Shaping a minibinder for a fungal NAD(P)-binding protein

How can a small protein cover hydrophobic patches on neighboring helices while also satisfying the polar backbone of a strand and the charges around the rim? That is the problem posed by this site on an NAD(P)-binding protein from Agaricomycetes.

The target sequence, possibly one domain of the protein, is: MRTPGDYVVAAHNTNVVISWNVLRAAAELGINRIAQASSVNVIPLVWTERKDFEYFPLDEDHPCRPDEPYGLSKVICELQADTIVRRYPSMRVASLRLSWSLPRRADALRDDPERRKNDLWGYVQEDSAADAFLLAVTDESGRWSGHERFFITAPDTASEVPSLELWERYWKDVPIKEGNDLSGHKGFFDCSKAERLLGWVHSNPE

The starting design, a 79-residue minibinder with three helices and a short strand, is: KSFEEKTFDAAKEILKELQDELDGADDEDSGDKMIFAFAVQSLLNDQFNGNDDDDEDDSTKKVAEKALAAAIKKKKKKK

Predicted starting complex, target first:
């Protein structure tokens, strides 16, 4: 992910206008089922000067405290979705917080695990991510309405190092939420909400 | 027109085109309207800003394209 600068700040400002206008145009055209891309960087992850994780695994109840324009822009997109569904209660919007989407898990692996510590070794397989978008707009179950945020991440890390060892090396001061563990290669994002509400199950091609 | 007005008008045109493509796959689903907002946002950014995206932006754009293709295929299969 590129670091922000003055140029990126200007693009951020125009992206906020664009994002709102897309939602407003959708409402005017009677388009009620919407999926939009958010990011795991709403927390934030890669570009923050200050990591501020309250617990692992990260779930959708974790506060979003971005300190740079990219993460801020995605939080704003989520707030715009909150706003549009209040004004147009027939609309349903999913904000999908994607990890780094790639063709294969192998593309996300690095020899040195320190290289990925700041994005928590997260990834999502790109076809599986696309399936999450499709499920969000085609769901007819009635399990959710309005605006919902979903982490769309692989349930495992993109690392050959076991997750407890990664935690002990790089993040030991962040508590593991009660009822959870980081056994095996379990990811640092909790994607169970997407499974419960969308029926989304991450898969890699064989 | 202002930047806000231009982008709103462009968003409506893109949304109409995508809806025609989806409706053309299955006319009986015309009331079951859906959209992948990031794909529309990406097209508008290209049109109005012309800036290169980093590798992460390209991968997310790819995901949105795959989702749209899957939606079109699914509607054709219902016919």
């Amino acid at each position: 992910m590129r670091t922000p600068g003055d140029y990126v700040v200007a693009a951020h400002n125009t992206n906020v206008v664009i994002s709102w206008n897309v939602l407003r145009a959708a409402a005017e055209l009677g388009i009620n089922r919407i999926a939009q891309a958010s990011s795991v960087n709403v927390i934030p992850l890669v570009w923050t000067e200050r990591k501020d994780f309250e617990y692992f695994p990260l779930d959708e109840d974790h506060p979003c405290r971005p300190d740079e324009p990219y993460g801020l822009s995605k939080v704003i997109c989520e707030l715009q979705a909150d706003t549009i569904v209040r004004r147009y209660p027939s609309m349903r919007v999913a904000s999908l917080r994607l990890s780094w989407s790639l063709p294969r898990r192998a593309d996300a692996l690095r020899d040195d695990p320190e290289r990925r510590k700041n994005d928590l070794w997260g990834y999502v397989q790109e076809d599986s991510a696309a399936d999450a978008f499709l499920l969000a707009v085609t769901d007819e179950s009635g399990r959710w309405s309005g605006h919902e945020r979903f982490f769309i991440t692989a349930p495992d890390t993109a690392s050959e190092v076991p997750s407890l060892e990664l935690w002990e090396r790089y993040w030991k001061d962040v508590p593991i939420k009660e009822g959870n563990d980081l056994s095996g290669h379990k990811g640092f994002f909790d994607c169970s909400k997407a499974e419960r509400l969308l029926g989304w199950v991450h898969s890699n091609p064989e | 027109k202002s930047f806000e007005e231009k982008t709103f008008d462009a968003a409506k045109e893109i949304l109409k085109e995508l809806q025609d493509e989806l409706d053309g796959a299955d006319d009986e689903d015309s009331g079951d309207k859906m959209i992948f907002a990031f794909a529309v946002q990406s097209l508008l950014n290209d049109q109005f800003n012309g800036n290169d995206d980093d590798d992460e932006d390209d991968s997310t754009k790819k995901v949105a394209e795959k989702a749209l293709a899957a939606a079109i295929k699914k509607k054709k299969k219902k016919k």

All structures and binding changes here are computed predictions, not laboratory measurements. Each mutant is made from the template, the best design so far, and compared with it.

What happens when D32E lengthens a binder loop aspartate that pairs with target Arg33, while Q41F replaces a second-helix glutamine lying against target Ile18, Ser19 and Val22? Predicted binding is weaker. Glu32 still touches Arg33 but loses the salt bridge, and Phe41 keeps only Ile18. Either loss could outweigh the new hydrogen bonds from binder Glu56 to target Ser39 and Asn41.

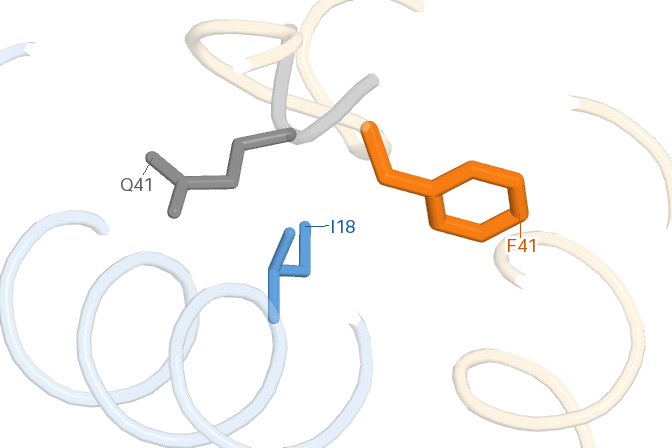
Q41F, with the old binder laid onto the new pose, shows the old side chain in gray, the new one in orange and target Ile18 in blue. Each close-up shows one of several predicted models, with close polar atoms joined by dashes; a bond that most other predictions lack is treated as absent in the text.

On the binder's strand, Met34 contacts target Arg33, Val137 and Thr138, so what does M34I do? The substitution is predicted to be neutral and is not kept. Isoleucine gives up Thr138 but holds the other contacts, which apparently suffice.

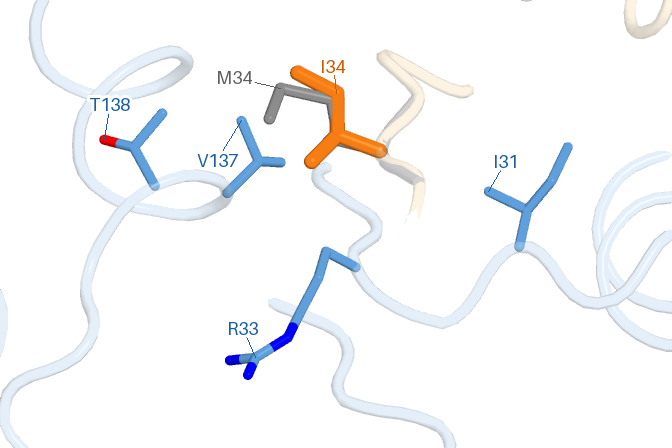
M34I is shown with target Ile31, Arg33, Val137 and Thr138.

Binder Phe8, on the first helix, lies across target Asn21, Arg24, Ala25 and Glu28, while Phe38, on the second, meets target Ala37. How do F8M and F38Y fare together? This mutant is a poorer predicted binder. Met8 keeps the same partners and Tyr38 adds target Gln36, so the contacts do not explain the decline.

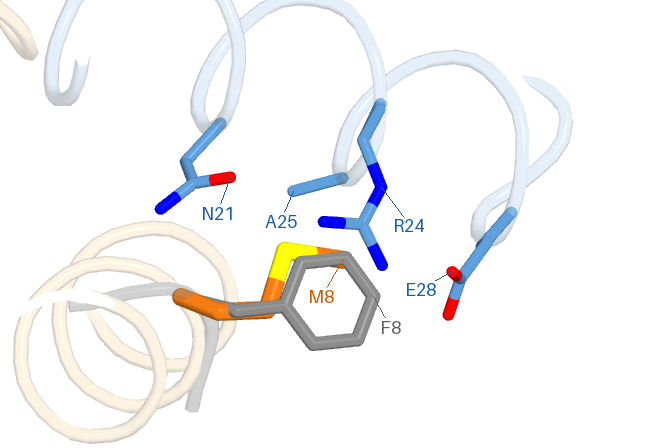
F8M is shown with target Asn21, Arg24, Ala25 and Glu28.

What about A37V with K66P? Binder Ala37 touches target Gln36 and shares a backbone hydrogen bond with Ala35, while Lys66, on the binder's third helix, forms salt bridges with target Glu126 and Asp127. The pair is predicted to destabilize the complex severely. Val37 adds contacts with target Val22 and Ile34, but Pro66 loses the salt bridges. Proline may also distort the helix, though crowding by valine cannot be excluded.

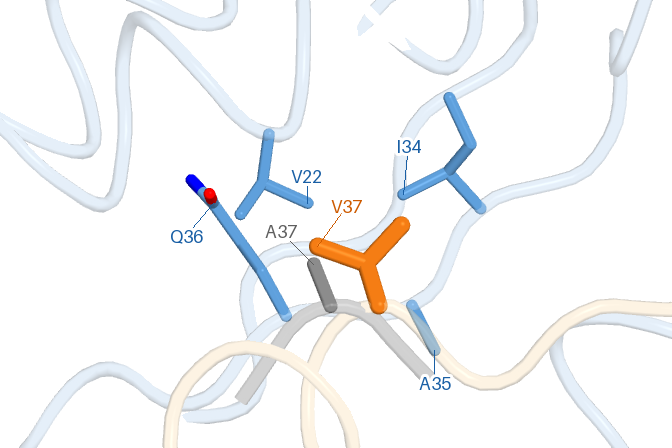
A37V is shown with target Val22, Ile34, Ala35 and Gln36.

Does D54S matter, given that binder Asp54 sits in a loop without lasting target contact? Predicted binding is about the same, and the template stays. Serine finds no steady partner either, and a new hydrogen bond from binder Glu56 to target Ser39 brings no evident benefit.

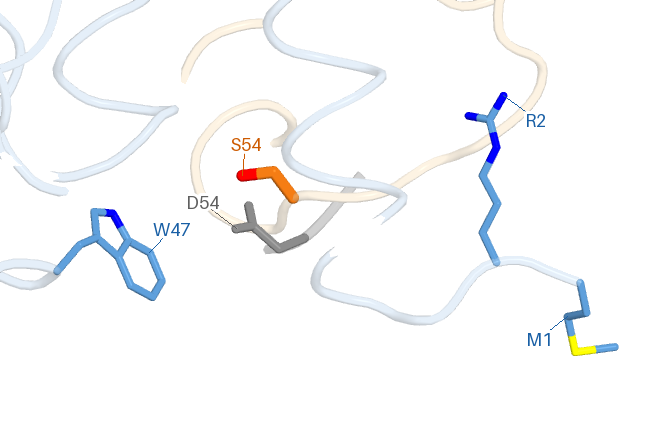
D54S is shown with target Met1, Arg2 and Trp47.

And N51G, at another binder loop residue with no consistent partner? It is predicted to be neutral and is set aside. Glycine also stays free of the target. Binder Phe3 and Phe8 lose touch with target Thr14 and Glu28, respectively, suggesting that those contacts are dispensable.

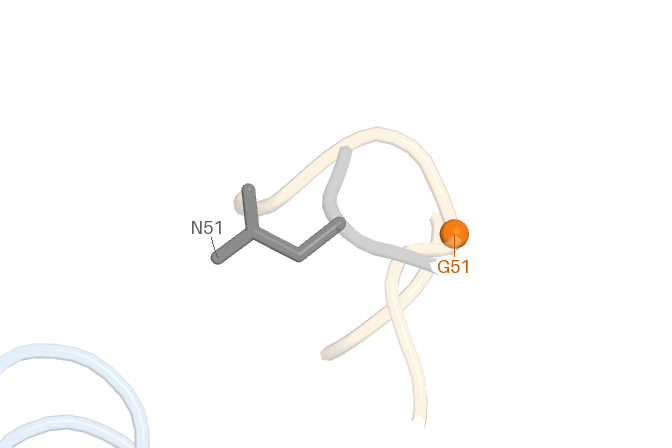
N51G is shown with the old binder laid onto the new pose and no target residue near enough to draw.

Ala11, on the binder's first helix, rests against target Val22. What does the larger side chain of A11F bring? Predicted binding is far weaker. The mutant cannot be placed reliably on the target, so its contacts are unknown, but a plausible inference is that the ring has no room between the helices.

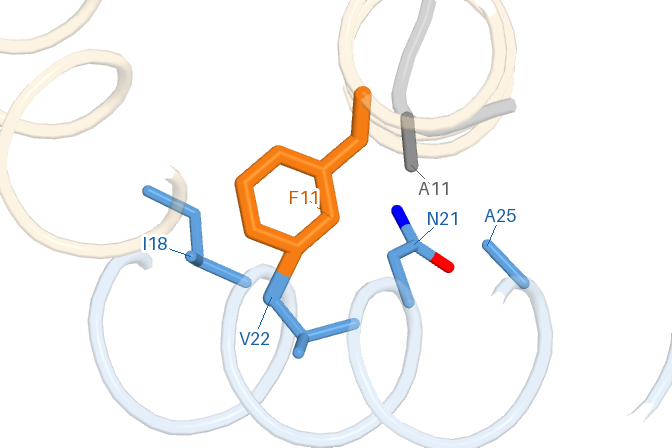
A11F is shown with target Ile18, Asn21, Val22 and Ala25.

What if F8E puts an acid where the binder's ring spans target Asn21, Arg24, Ala25 and Glu28? The substitution is predicted to be deleterious. Glu8 lands near the negative charge of Glu28, and binder Asp32 loses its salt bridge to target Arg33. Repulsion and lost packing probably both contribute.

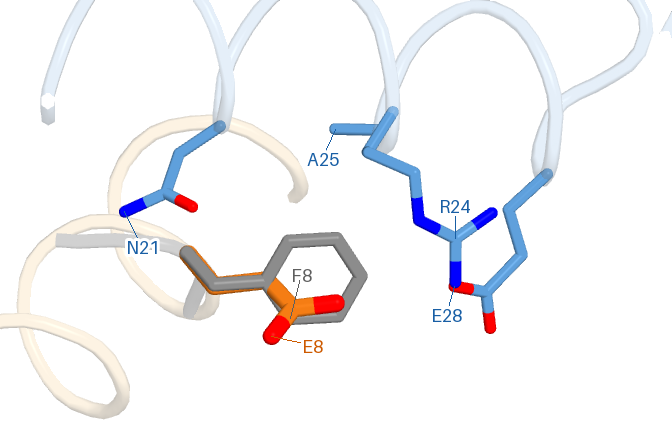
F8E is shown with target Asn21, Arg24, Ala25 and Glu28.

How does the binder respond to F36Y with N45L? Its strand residue Phe36 nestles against target Phe133, Leu134 and Val137, whereas its second-helix Asn45 only grazes target Asn15 and Ile18. The result is a poorer predicted binder. Leu45 settles against target Thr14 and Ile18, but Tyr36 has no stable contact, and target Arg33 loses its salt bridge and backbone hydrogen bonds to the binder. The hydroxyl may be unwelcome in a hydrophobic patch, although its effect is not isolated.

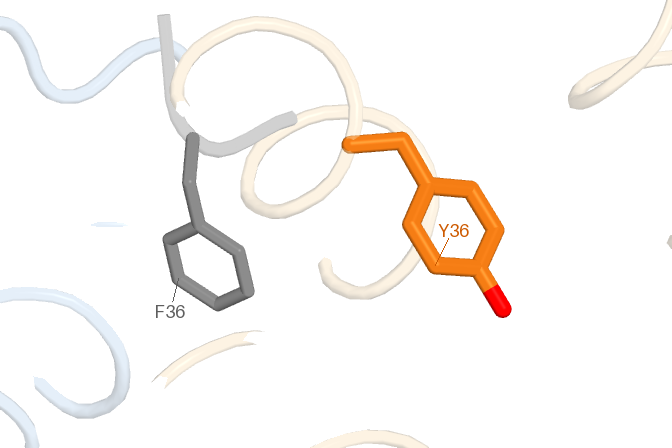
F36Y is shown with the old binder laid onto the new pose and no target residue near enough to draw.

What follows when A67G removes the methyl group that the binder's third helix presents to target Ala130 and Phe133? Predicted binding is weaker. Gly67 merely brushes Ala130, so the cost probably comes from lost packing, perhaps along with a less stable helix.

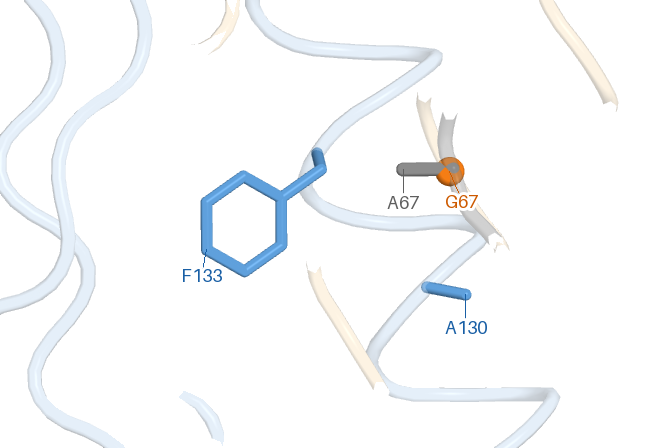
A67G is shown with target Ala130 and Phe133.

Binder Glu56, also on the third helix, makes only glancing contact with target Ser39, Asn41 and Tyr70. Does shortening it through E56D change anything? Predicted binding holds about level, and the template stands. Asp56 skims target Asn41, Trp47 and Trp100, apparently trading one loose arrangement for another.

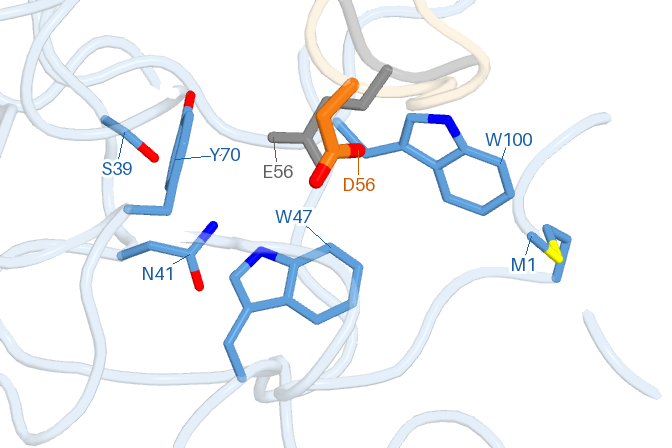
E56D is shown with target Met1, Ser39, Asn41, Trp47, Tyr70 and Trp100.

What if F36Y and F38Y add hydroxyls to the binder ring on target Phe133, Leu134 and Val137 and to the ring on target Ala37? The combination is predicted to destabilize the complex. Tyr38 gains target Phe133, but Tyr36 again loses its hold on the patch. That repetition casts suspicion on Tyr36, though Tyr38 has also appeared in another poorer mutant.

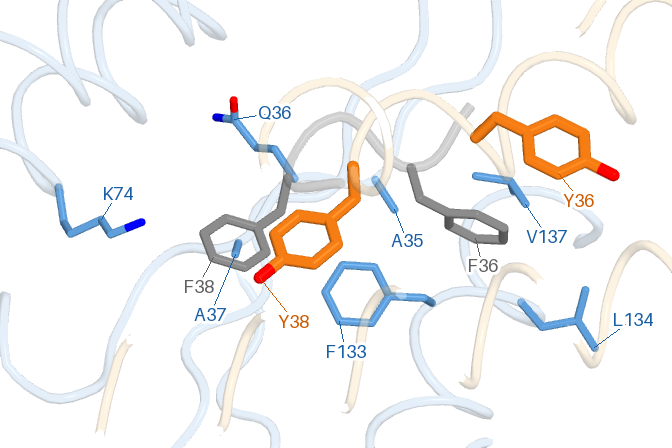
F38Y and F36Y are shown with target Ala35, Gln36, Ala37, Lys74, Phe133, Leu134 and Val137.

How does F38S fare, exchanging the binder ring on target Ala37 for a small polar side chain? Predicted binding is stronger, and this mutant becomes the template. Ser38 still touches that alanine and now hydrogen-bonds to its backbone. Serine probably satisfies a polar group that the phenyl ring could only cover.

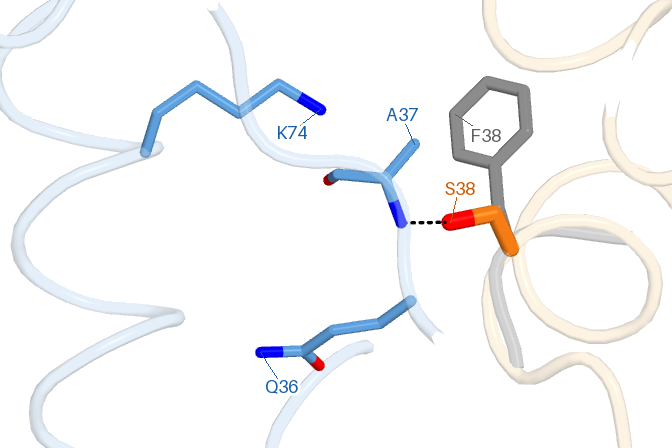
F38S is shown with target Gln36, Ala37 and Lys74.

With Ser38 in the binder, what do Q41E and A67I do? Gln41 contacts target Ile18, Ser19 and Val22, and Ala67 meets target Ala130 and Phe133. This mutant is a far poorer predicted binder. Ile67 keeps the same partners, but Glu41 loses Val22 and Ser38 loses its hydrogen bond. Bulky isoleucine might wedge the surfaces apart, or the new charge might be costly.

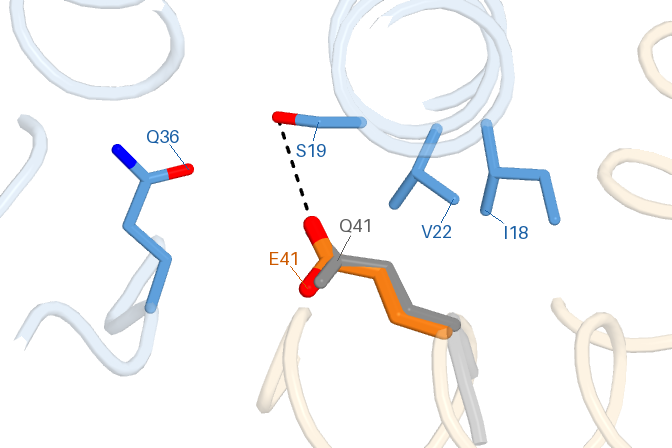
Q41E is shown with target Ile18, Ser19, Val22 and Gln36.

What if Q41E, at the same spot against target Ile18, Ser19 and Val22, comes instead with M34I, where methionine meets target Arg33, Val137 and Thr138? The pair is predicted to be beneficial, and both substitutions join the template. Glu41 retains all the glutamine's partners, binder Ile34 keeps Arg33 and Val137, and binder Lys66 gains target Ala130. These contacts do not clearly explain the gain. M34I alone is neutral on the earlier template, so glutamate or the combination may be responsible, and A67I becomes the likelier culprit in the preceding mutant.

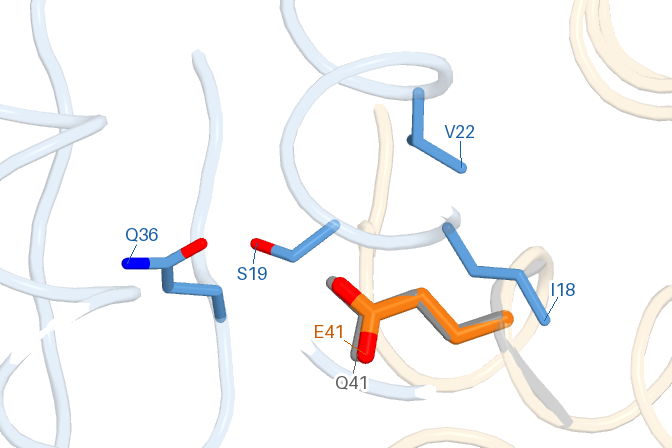
Q41E is shown beside target Ile18, Ser19, Val22 and Gln36.

The best design overall carries M34I, F38S and Q41E. It is a far better predicted binder than the starting design, with a confidently modelled interface, and its sequence is: KSFEEKTFDAAKEILKELQDELDGADDEDSGDKIIFASAVESLLNDQFNGNDDDDEDDSTKKVAEKALAAAIKKKKKKK

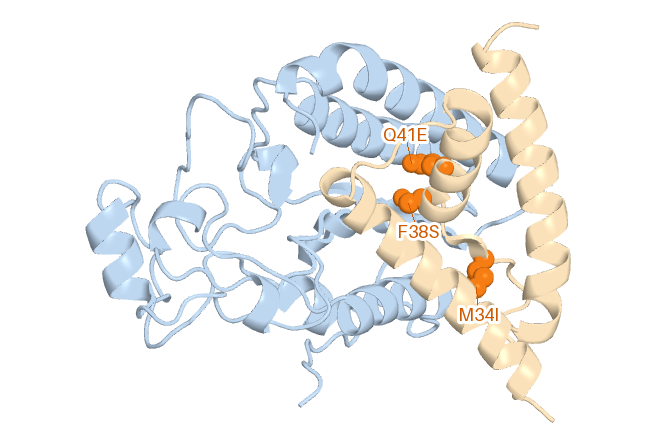
The final complex shows the target in pale blue and the binder in pale orange, with the M34I, F38S and Q41E side chains as orange spheres.

What, then, does this target want? The predictions favor a binder whose residues 33 to 37 hydrogen-bond to the backbone around target Arg33 and Ala35, with phenylalanine at 36 against target Phe133, Leu134 and Val137. They favor serine at binder position 38 to reach the backbone of target Ala37, and glutamate at 41 when accompanied by isoleucine at 34. On the binder's flanking helices, they favor keeping Phe8 across the target's helix and alanine at 11 and 67, where space appears tight. Binder Asp32 and Lys66 supply complementary charges for target Arg33 and for Glu126 and Asp127.

The predictions disfavor an acid at binder position 8, a large ring at 11 and glycine at 67. With less certainty, because each appears only alongside another substitution, they also argue against tyrosine at 36 or 38, phenylalanine at 41, proline at 66 and isoleucine at 67.